# Nanobody variants against an AsnC family regulator

The target is an AsnC family transcriptional regulator from Actinomycetes.

Target sequence: MQARMSRWDEQKVLAPVDRCVAPRDLGYPLQAFVTAVVDQHRLEEVIDHLRDIAEVTEVVGISGAADLHIGVVAVDADDLYRVAGLILAVPGIERTTVSVAMRDAIPYRTRPLLERIAGEAG

Starting nanobody, numbered sequentially along the chain: EVQLVESGGGLVQAGGSLRLFCAASGFTLSANLYAWLRQAPGKRREWVALISRSGRADYAKSVKDRFTISRDNAKNTVSLQMNSLKPEDTAIYFCAKYIRDGNEIWMSWGQGTQVTVSS

This is the structural model for those sequences.
């Protein structure tokens, strides 16, 4: 039973598994957030360049502004500087602000909402 | 403030090699991250390579496997070895340092050195 369930999880449902793997378990324990001011005429070009940076875990457009919120991970502080440098070097990014995540107090989750919806459907 | 001075540019035939150097003038300051940028005639300045204090390096796709960035922290120098040069590598090459001011990071670069690759 355990081997069959493990094979199923690895083969059939692992296509989105990268979203379920914690970066620290891949050897990237440092997390930071980069807010970038971008040239709006180049927004799509900027996003395409950011897609090529493996340490960029997410890019979110911020409403009401041309700014991007960029999630990043790194091995250590020196590596974070390298990743931040890659981001600042993207053509169309005008300036960045970097904030190091000090503690992962509430990790990404949707279970409480799922439970609320399930109870309401009851 | 420390100025970056690039050197080693020149004319080279396609397929050839060239090594650029970057040194700080005046008082020595240590930066966590250095980069090479380039600007071809009529084009925007683009990123070429960068290197962290510990020696971690990254390259633009157009130069990967042909260019190698290195730094010598004891000599406070950064270099760019450029192999298998192509005419499209013709540009002014700038050495840049990344400056941190609080949470903001931005770049400062030197006057540049001309590299011309002839066919």
């Amino acid at each position: 039973m355990q081997a069959r369930m493990s094979r199923w999880d690895e083969q059939k449902v692992l296509a989105p598994v990268d979203r379920c793997v914690a970066p620290r378990d891949l050897g990237y324990p440092l997390q930071a957030f980069v807010t970038a001011v971008v040239d709006q005429h180049r927004l799509e070009e900027v996003i395409d360049h950011l897609r090529d940076i493996a340490e960029v875990t997410e890019v979110v457009g911020i409403s009401g502004a041309a700014d991007l919120h960029i999630g990043v991970v790194a091995v250590d502080a020196d590596d974070l500087y390298r990743v931040a440098g890659l981001i600042l070097a993207v053509p169309g990014i005008e300036r960045t602000t970097v904030s190091v995540a000090m503690r992962d107090a509430i990790p990404y989750r949707t279970r409480p909402l799922l439970e609320r919806i399930a109870g309401e459907a009851g | 403030e420390v100025q970056l001075v690039e050197s080693g540019g020149g004319l080279v035939q396609a397929g050839g090699s060239l090594r650029l150097f970057c040194a700080a003038s005046g008082f020595t300051l240590s930066a966590n991250l250095y980069a090479w940028l380039r600007q071809a005639p009529g084009k925007r300045r683009e990123w070429v390579a960068l290197i962290s204090r510990s020696g971690r390096a990254d390259y633009a796709k157009s130069v990967k496997d042909r260019f190698t960035i290195s730094r010598d922290n004891a000599k406070n120098t950064v270099s760019l070895q450029m192999n298998s040069l192509k005419p499209e590598d013709t540009a002014i090459y700038f050495c840049a340092k990344y400056i941190r001011d609080g949470n903001e990071i931005w770049m400062s670069w030197g006057q540049g050195t001309q590299v011309t690759v002839s066919s």

All structures and effects described here come from computational prediction of the interface, not from measurement.

## 1. E104→D

The first mutant shortens E104 in the nanobody's CDR3, a glutamate that forms a salt bridge with target R95. The change is predicted to be harmless but brings no gain, so the starting design remains the reference, the best design so far. The mutant cannot be placed reliably on the target, leaving it unclear whether aspartate keeps the bridge.

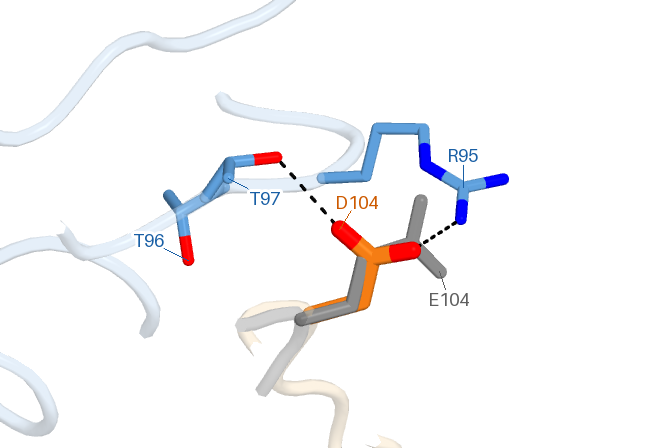
E104→D, with the old side chain in gray, the new one in orange, and target R95, T96 and T97 in blue. Only one of the repeated predictions is pictured each time, with dashes for its possible hydrogen bonds; the description keeps to bonds found in a majority of the models.

## 2. L50→W

L50 in CDR2 rests against target helix residues R82, G85 and L86. Replacing it with tryptophan is expected to reduce affinity, and leucine stays. No dependable binding mode emerges. Because G85 has no side chain, the helix can approach closely here, perhaps leaving too little room for an indole ring.

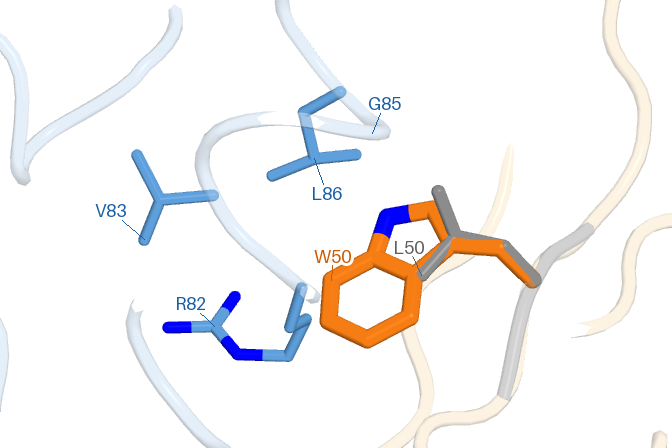
L50→W superimposed on the reference pose, with target R82, G85 and L86.

## 3. R100→L

R100 in CDR3 lies against target Y81 and hydrogen bonds to it. Leucine in its place is predicted to be helpful, and this mutant becomes the reference. L100 still touches Y81, although the hydrogen bond goes, as does the contact of nanobody I105 with that tyrosine. The aromatic ring may prefer a compact nonpolar neighbor to a flexible, charged one.

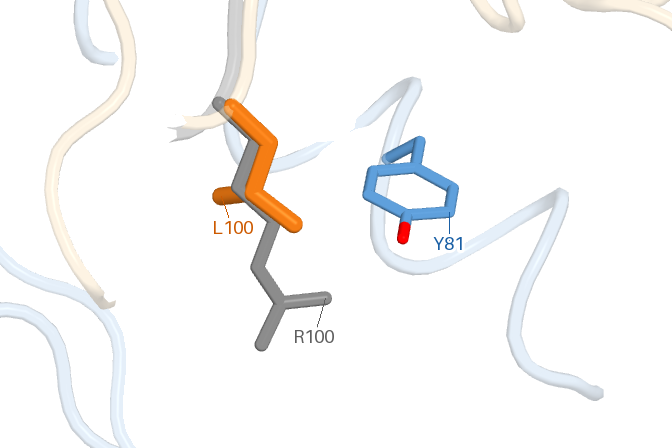
R100→L beside target Y81.

## 4. D58→T

D58 in CDR2 forms a salt bridge with target R82 and touches L86. Threonine is expected to reduce affinity sharply and is not kept. The resulting complex is uncertain, but a neutral hydroxyl cannot balance the arginine's charge, which makes loss of the ion pair a likely cause.

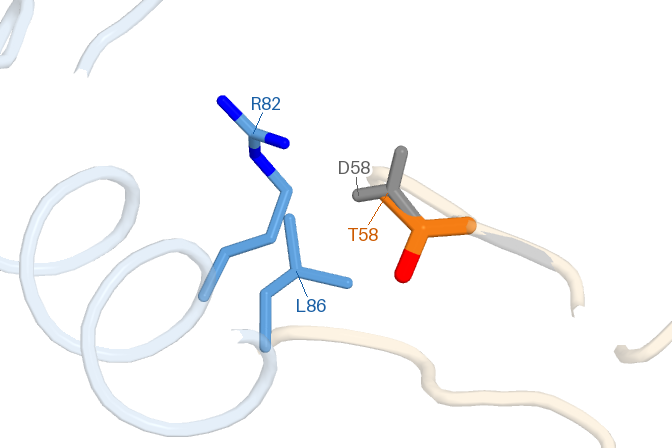
D58→T overlaid on the reference pose, near target R82 and L86.

## 5. W106→T

This mutant puts threonine in place of W106, a CDR3 residue that only grazes target L88. The change is predicted to be harmless, with no clear benefit, and the reference retains tryptophan. T106 makes no lasting contact with the target, and the indifference to losing so large a ring suggests that this side chain contributes little to the interface.

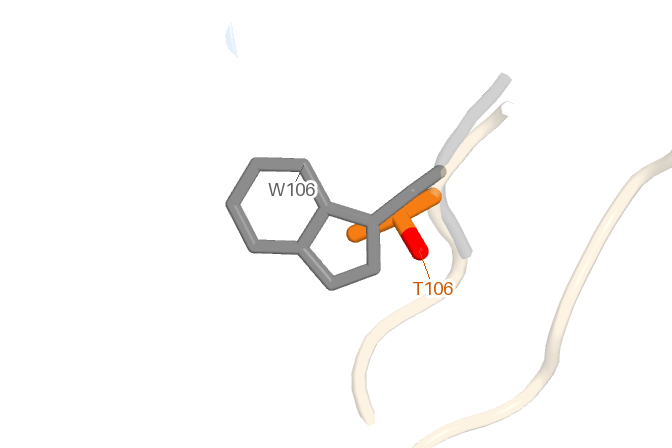
W106→T, with no target residue near enough to be shown.

## 6. S54→L

S54 in CDR2 hydrogen bonds to target D78 through both its backbone and its hydroxyl. Changing it to leucine is expected to enhance affinity, and L54 joins L100 in the reference. The backbone bond survives, and the new side chain lies against D78. The added packing apparently outweighs a hydroxyl bond for which water could readily compete.

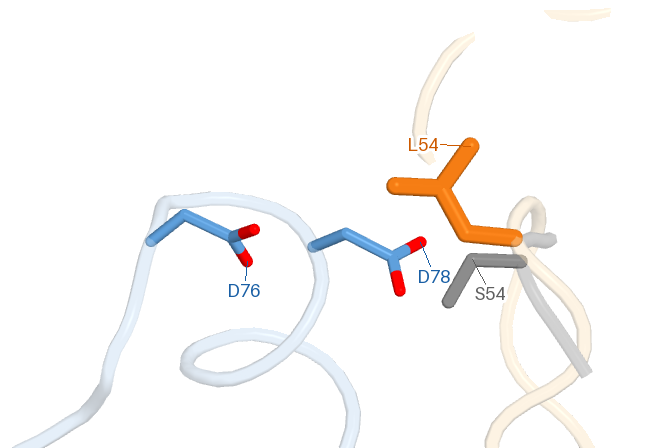
S54→L with target D76 and D78.

## 7. R56→H

R56 in CDR2 forms salt bridges with target D76 and D78 while leaning on D79 and R82. Histidine here is predicted to be very harmful, so arginine is retained. The mutant has no well-defined pose. Being shorter and mostly uncharged at neutral pH, histidine probably cannot engage both aspartates as a guanidinium group does.

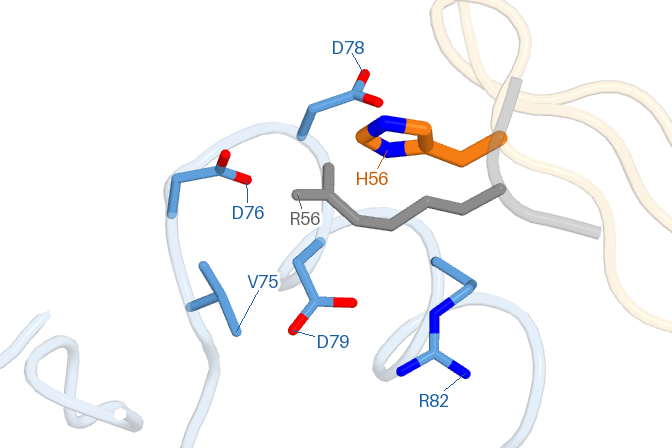
R56→H among target D76, D78, D79 and R82.

## 8. D58→M

Methionine now replaces nanobody D58, the partner of target R82 and neighbor of L86. A large reduction in affinity is expected, and the reference stands. The new contacts cannot be assigned with confidence. Methionine could in principle suit the nonpolar L86, so this result, together with that for threonine, points to the negative charge as the important feature.

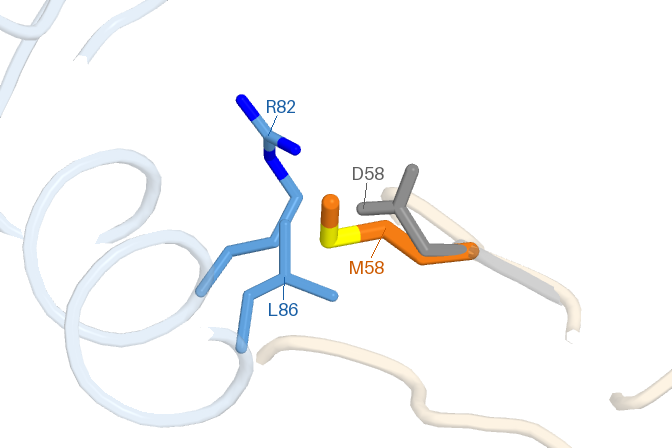
D58→M placed on the reference pose, beside target R82 and L86.

## 9. L33→A

L33 in CDR1 sits against target Y81 and R82, and alanine trims it to a methyl group. The change is predicted to be strongly harmful and is dropped. No reliable arrangement of the two proteins results. Alanine is presumably too short to reach the helix and leaves a gap in the interface.

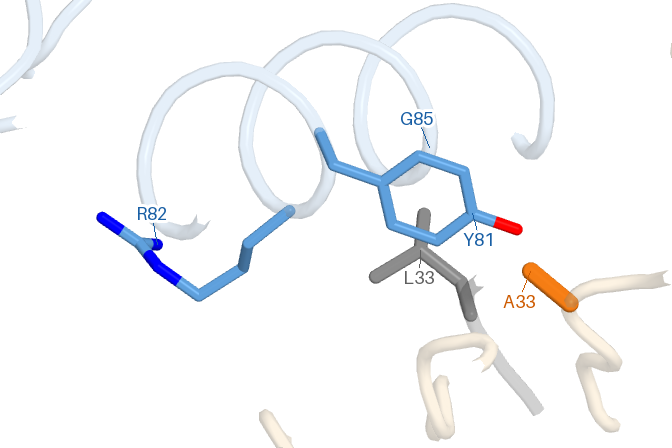
L33→A facing target Y81, R82 and G85.

## 10. L54→K

Nanobody L54, which contacts target D78 with its side chain and a backbone hydrogen bond, becomes lysine. This is expected to reduce affinity, and leucine is carried forward. K54 gains a salt bridge with target D76 and still touches D78, but the backbone bond disappears. An ion pair at the end of a flexible chain may be poor compensation for a bond that both serine and leucine preserve.

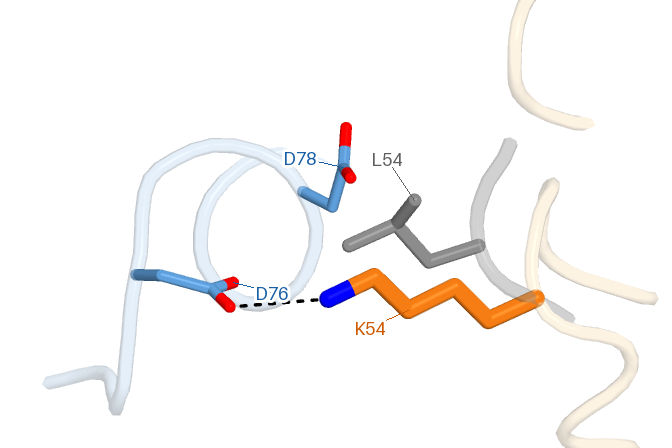
L54→K next to target D76 and D78.

## 11. R56→E

This change reverses the charge of nanobody R56, which pairs with target D76 and D78 and touches D79 and R82. It is predicted to be severely harmful and is not adopted. Although the mutant's placement is uncertain, repulsion from the aspartate cluster is plausible. Taken with histidine, the result suggests that this site needs a long, positive side chain.

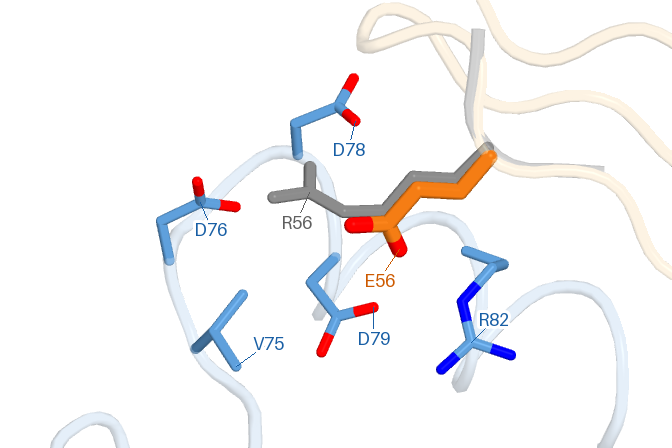
R56→E superimposed on the reference pose, with target D76, D78, D79 and R82.

## 12. Y98→R

Y98 in CDR3 covers target G85 and L88. Arginine at this position is expected to reduce affinity greatly, leaving the reference unchanged. There is no trustworthy pose to inspect, but a glycine and a leucine offer a surface that probably suits a flat ring far better than a buried charge.

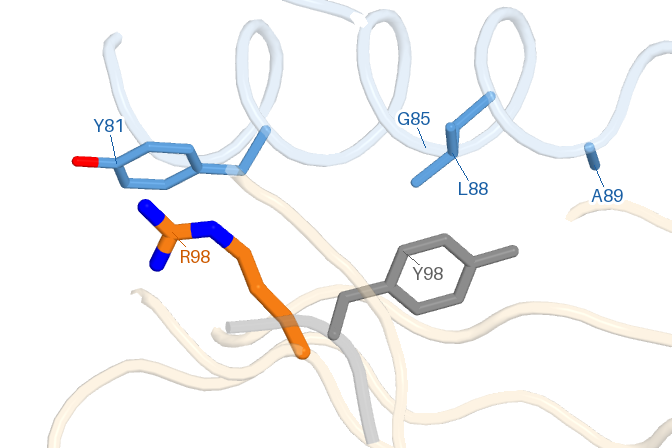
Y98→R overlaid on the reference pose, with target Y81, G85, L88 and A89.

## 13. L33→Y

Tyrosine takes the place of nanobody L33, which adjoins target Y81 and R82. The change is predicted to be very harmful and is set aside. The binding mode is unresolved. If alanine is too small, the rigid phenol ring may be too bulky, implying a narrow range of acceptable sizes.

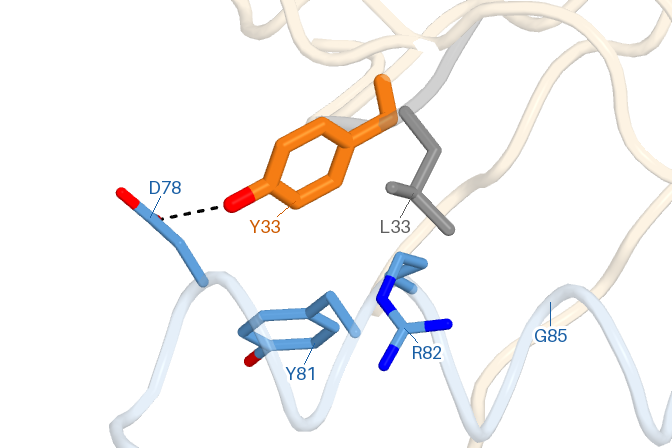
L33→Y with target D78, Y81, R82 and G85.

## 14. L33→Q

The same CDR1 leucine, in contact with target Y81 and R82, is changed to glutamine. Affinity is expected to be enhanced, and the reference now carries Q33 along with L54 and L100. Q33 stays against Y81 and hydrogen bonds to the backbone of both Y81 and R82. Elsewhere, nanobody L50 gains contact with target R82, and nanobody Y98 and I105 with target Y81. Glutamine seems to fill roughly the space of leucine while adding a polar tip, which may help its neighbors settle onto the helix.

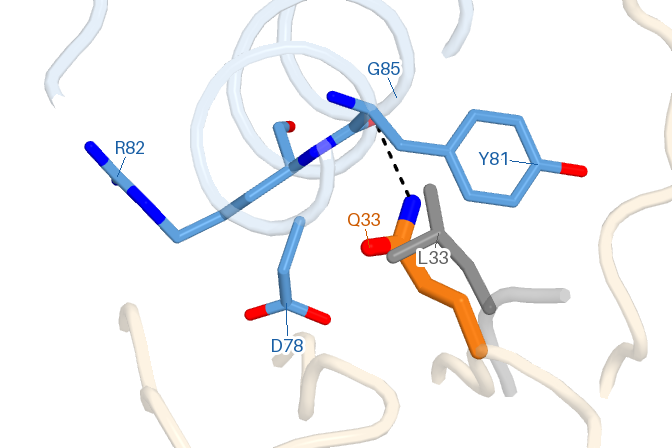
L33→Q with target D78, Y81, R82 and G85.

## 15. Y98→T

In the current reference, nanobody Y98 touches target Y81, G85 and L88 and hydrogen bonds to the G85 backbone. Threonine is predicted to be harmful here, so tyrosine remains. T98 contacts Y81 and bonds to it through both backbone and side chain, but no longer reaches G85 or L88. Nanobody I105 also gains a backbone hydrogen bond to target T96, and nanobody M107 meets target A89. These additions apparently fall short of replacing the ring's reach along the helix.

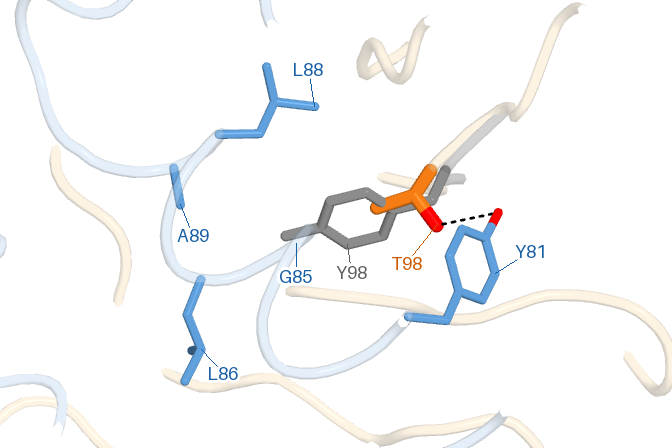
Y98→T near target Y81, G85, L88 and A89.

## 16. L29→F

L29 in CDR1 has no persistent contact with the target. Enlarging it to phenylalanine is predicted to be harmless, though without advantage, and the reference keeps leucine. F29 does not engage the target either. Nanobody Y98 loses its contact with target Y81, which suggests that this particular contact is dispensable.

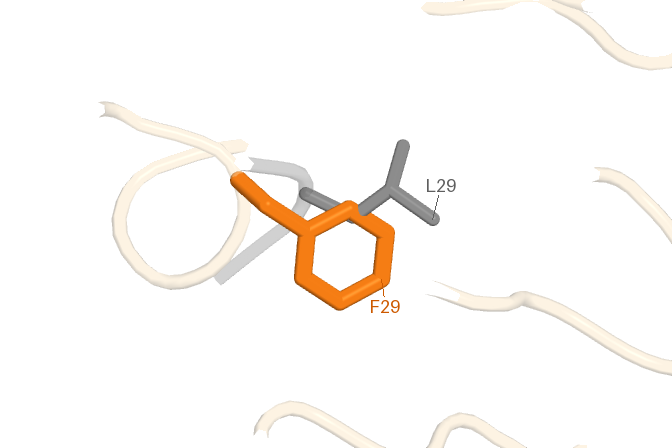
L29→F, with no target residue close enough to appear.

## 17. Y98→I

Isoleucine replaces nanobody Y98, whose ring spans target Y81, G85 and L88 and whose hydroxyl bonds to the G85 backbone. The change is expected to reduce affinity substantially and is not retained. I98 touches G85 and makes a backbone hydrogen bond to Y81, while nanobody M107 picks up target A89. The bond to G85 and this position's contact with L88 are lost. Hydrophobicity alone thus seems insufficient, and threonine's smaller penalty may reflect its hydroxyl.

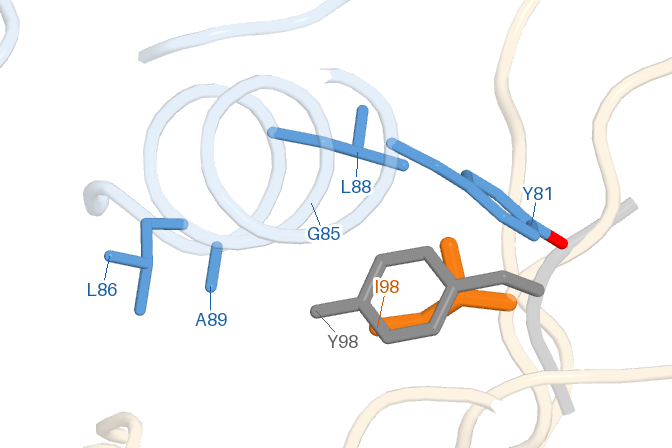
Y98→I near target Y81, G85, L88 and A89.

## 18. L50→E

This mutant introduces glutamate at nanobody L50, which lies on target R82, G85 and L86. It is predicted to be highly harmful, and leucine is kept. No convincing pose is obtained. Despite the nearby positive charge of R82, burying a carboxylate against G85 and L86 is probably costly, especially as nanobody D58 already pairs with that arginine.

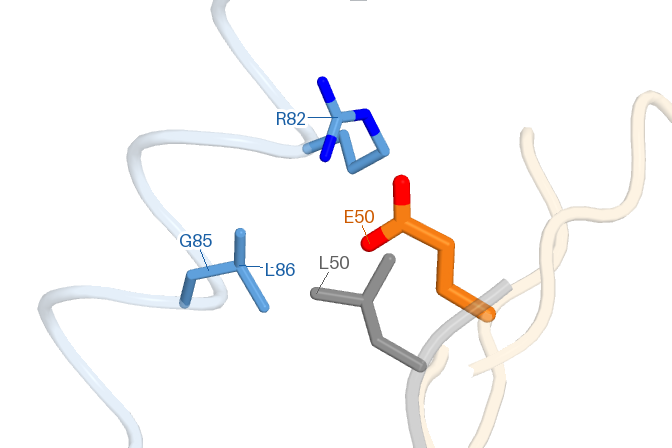
L50→E placed on the reference pose, with target R82, G85 and L86.

## The resulting design and the target's preferences

The best design overall is L33→Q/S54→L/R100→L, a combination expected to enhance affinity greatly over the starting nanobody.

Final sequence: EVQLVESGGGLVQAGGSLRLFCAASGFTLSANQYAWLRQAPGKRREWVALISRLGRADYAKSVKDRFTISRDNAKNTVSLQMNSLKPEDTAIYFCAKYILDGNEIWMSWGQGTQVTVSS

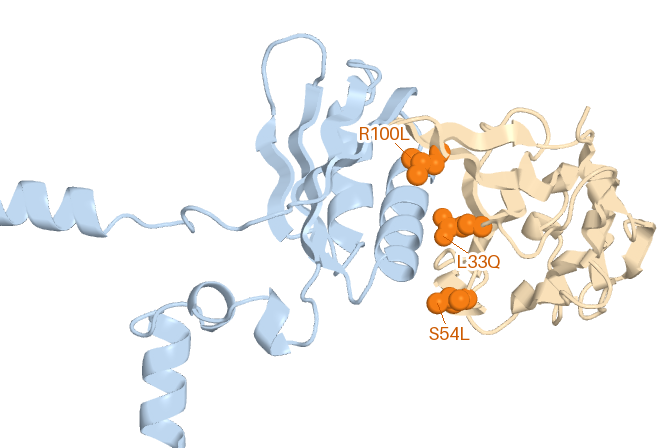
The whole final complex, with the target in pale blue, the nanobody in pale orange and the side chains changed by L33→Q/S54→L/R100→L as orange spheres.

The confidently modelled interface centers on the target helix running from D78 to A89. At its acidic end, the predictions favor a long, positive side chain at nanobody position 56, pairing with target D76 and D78, and a negative one at position 58, pairing with target R82. Position 54 does best with leucine, which adds packing while preserving the backbone bond to target D78.

Along the helix, the preferred nanobody residues are glutamine at 33 for backbone hydrogen bonds, a medium-sized nonpolar leucine at 50, tyrosine at 98 over target G85 and L88, and leucine at 100 against target Y81. Nanobody W47 and M107 add nonpolar contacts, and N103 and I105 bond backbone to backbone with target strand residues V98 and T96, although no mutant tests these four positions. Nanobody positions 29, 104 and 106 each tolerate the one change tried.

The predictions argue against removing the charge at 56 or 58, introducing one at 50, 54 or 98, putting a bulky ring at 33 or 50, and shrinking 33 or 98. They favor a binder that keeps its complementary charges and its tyrosine, and fits moderately sized, uncharged side chains closely around them.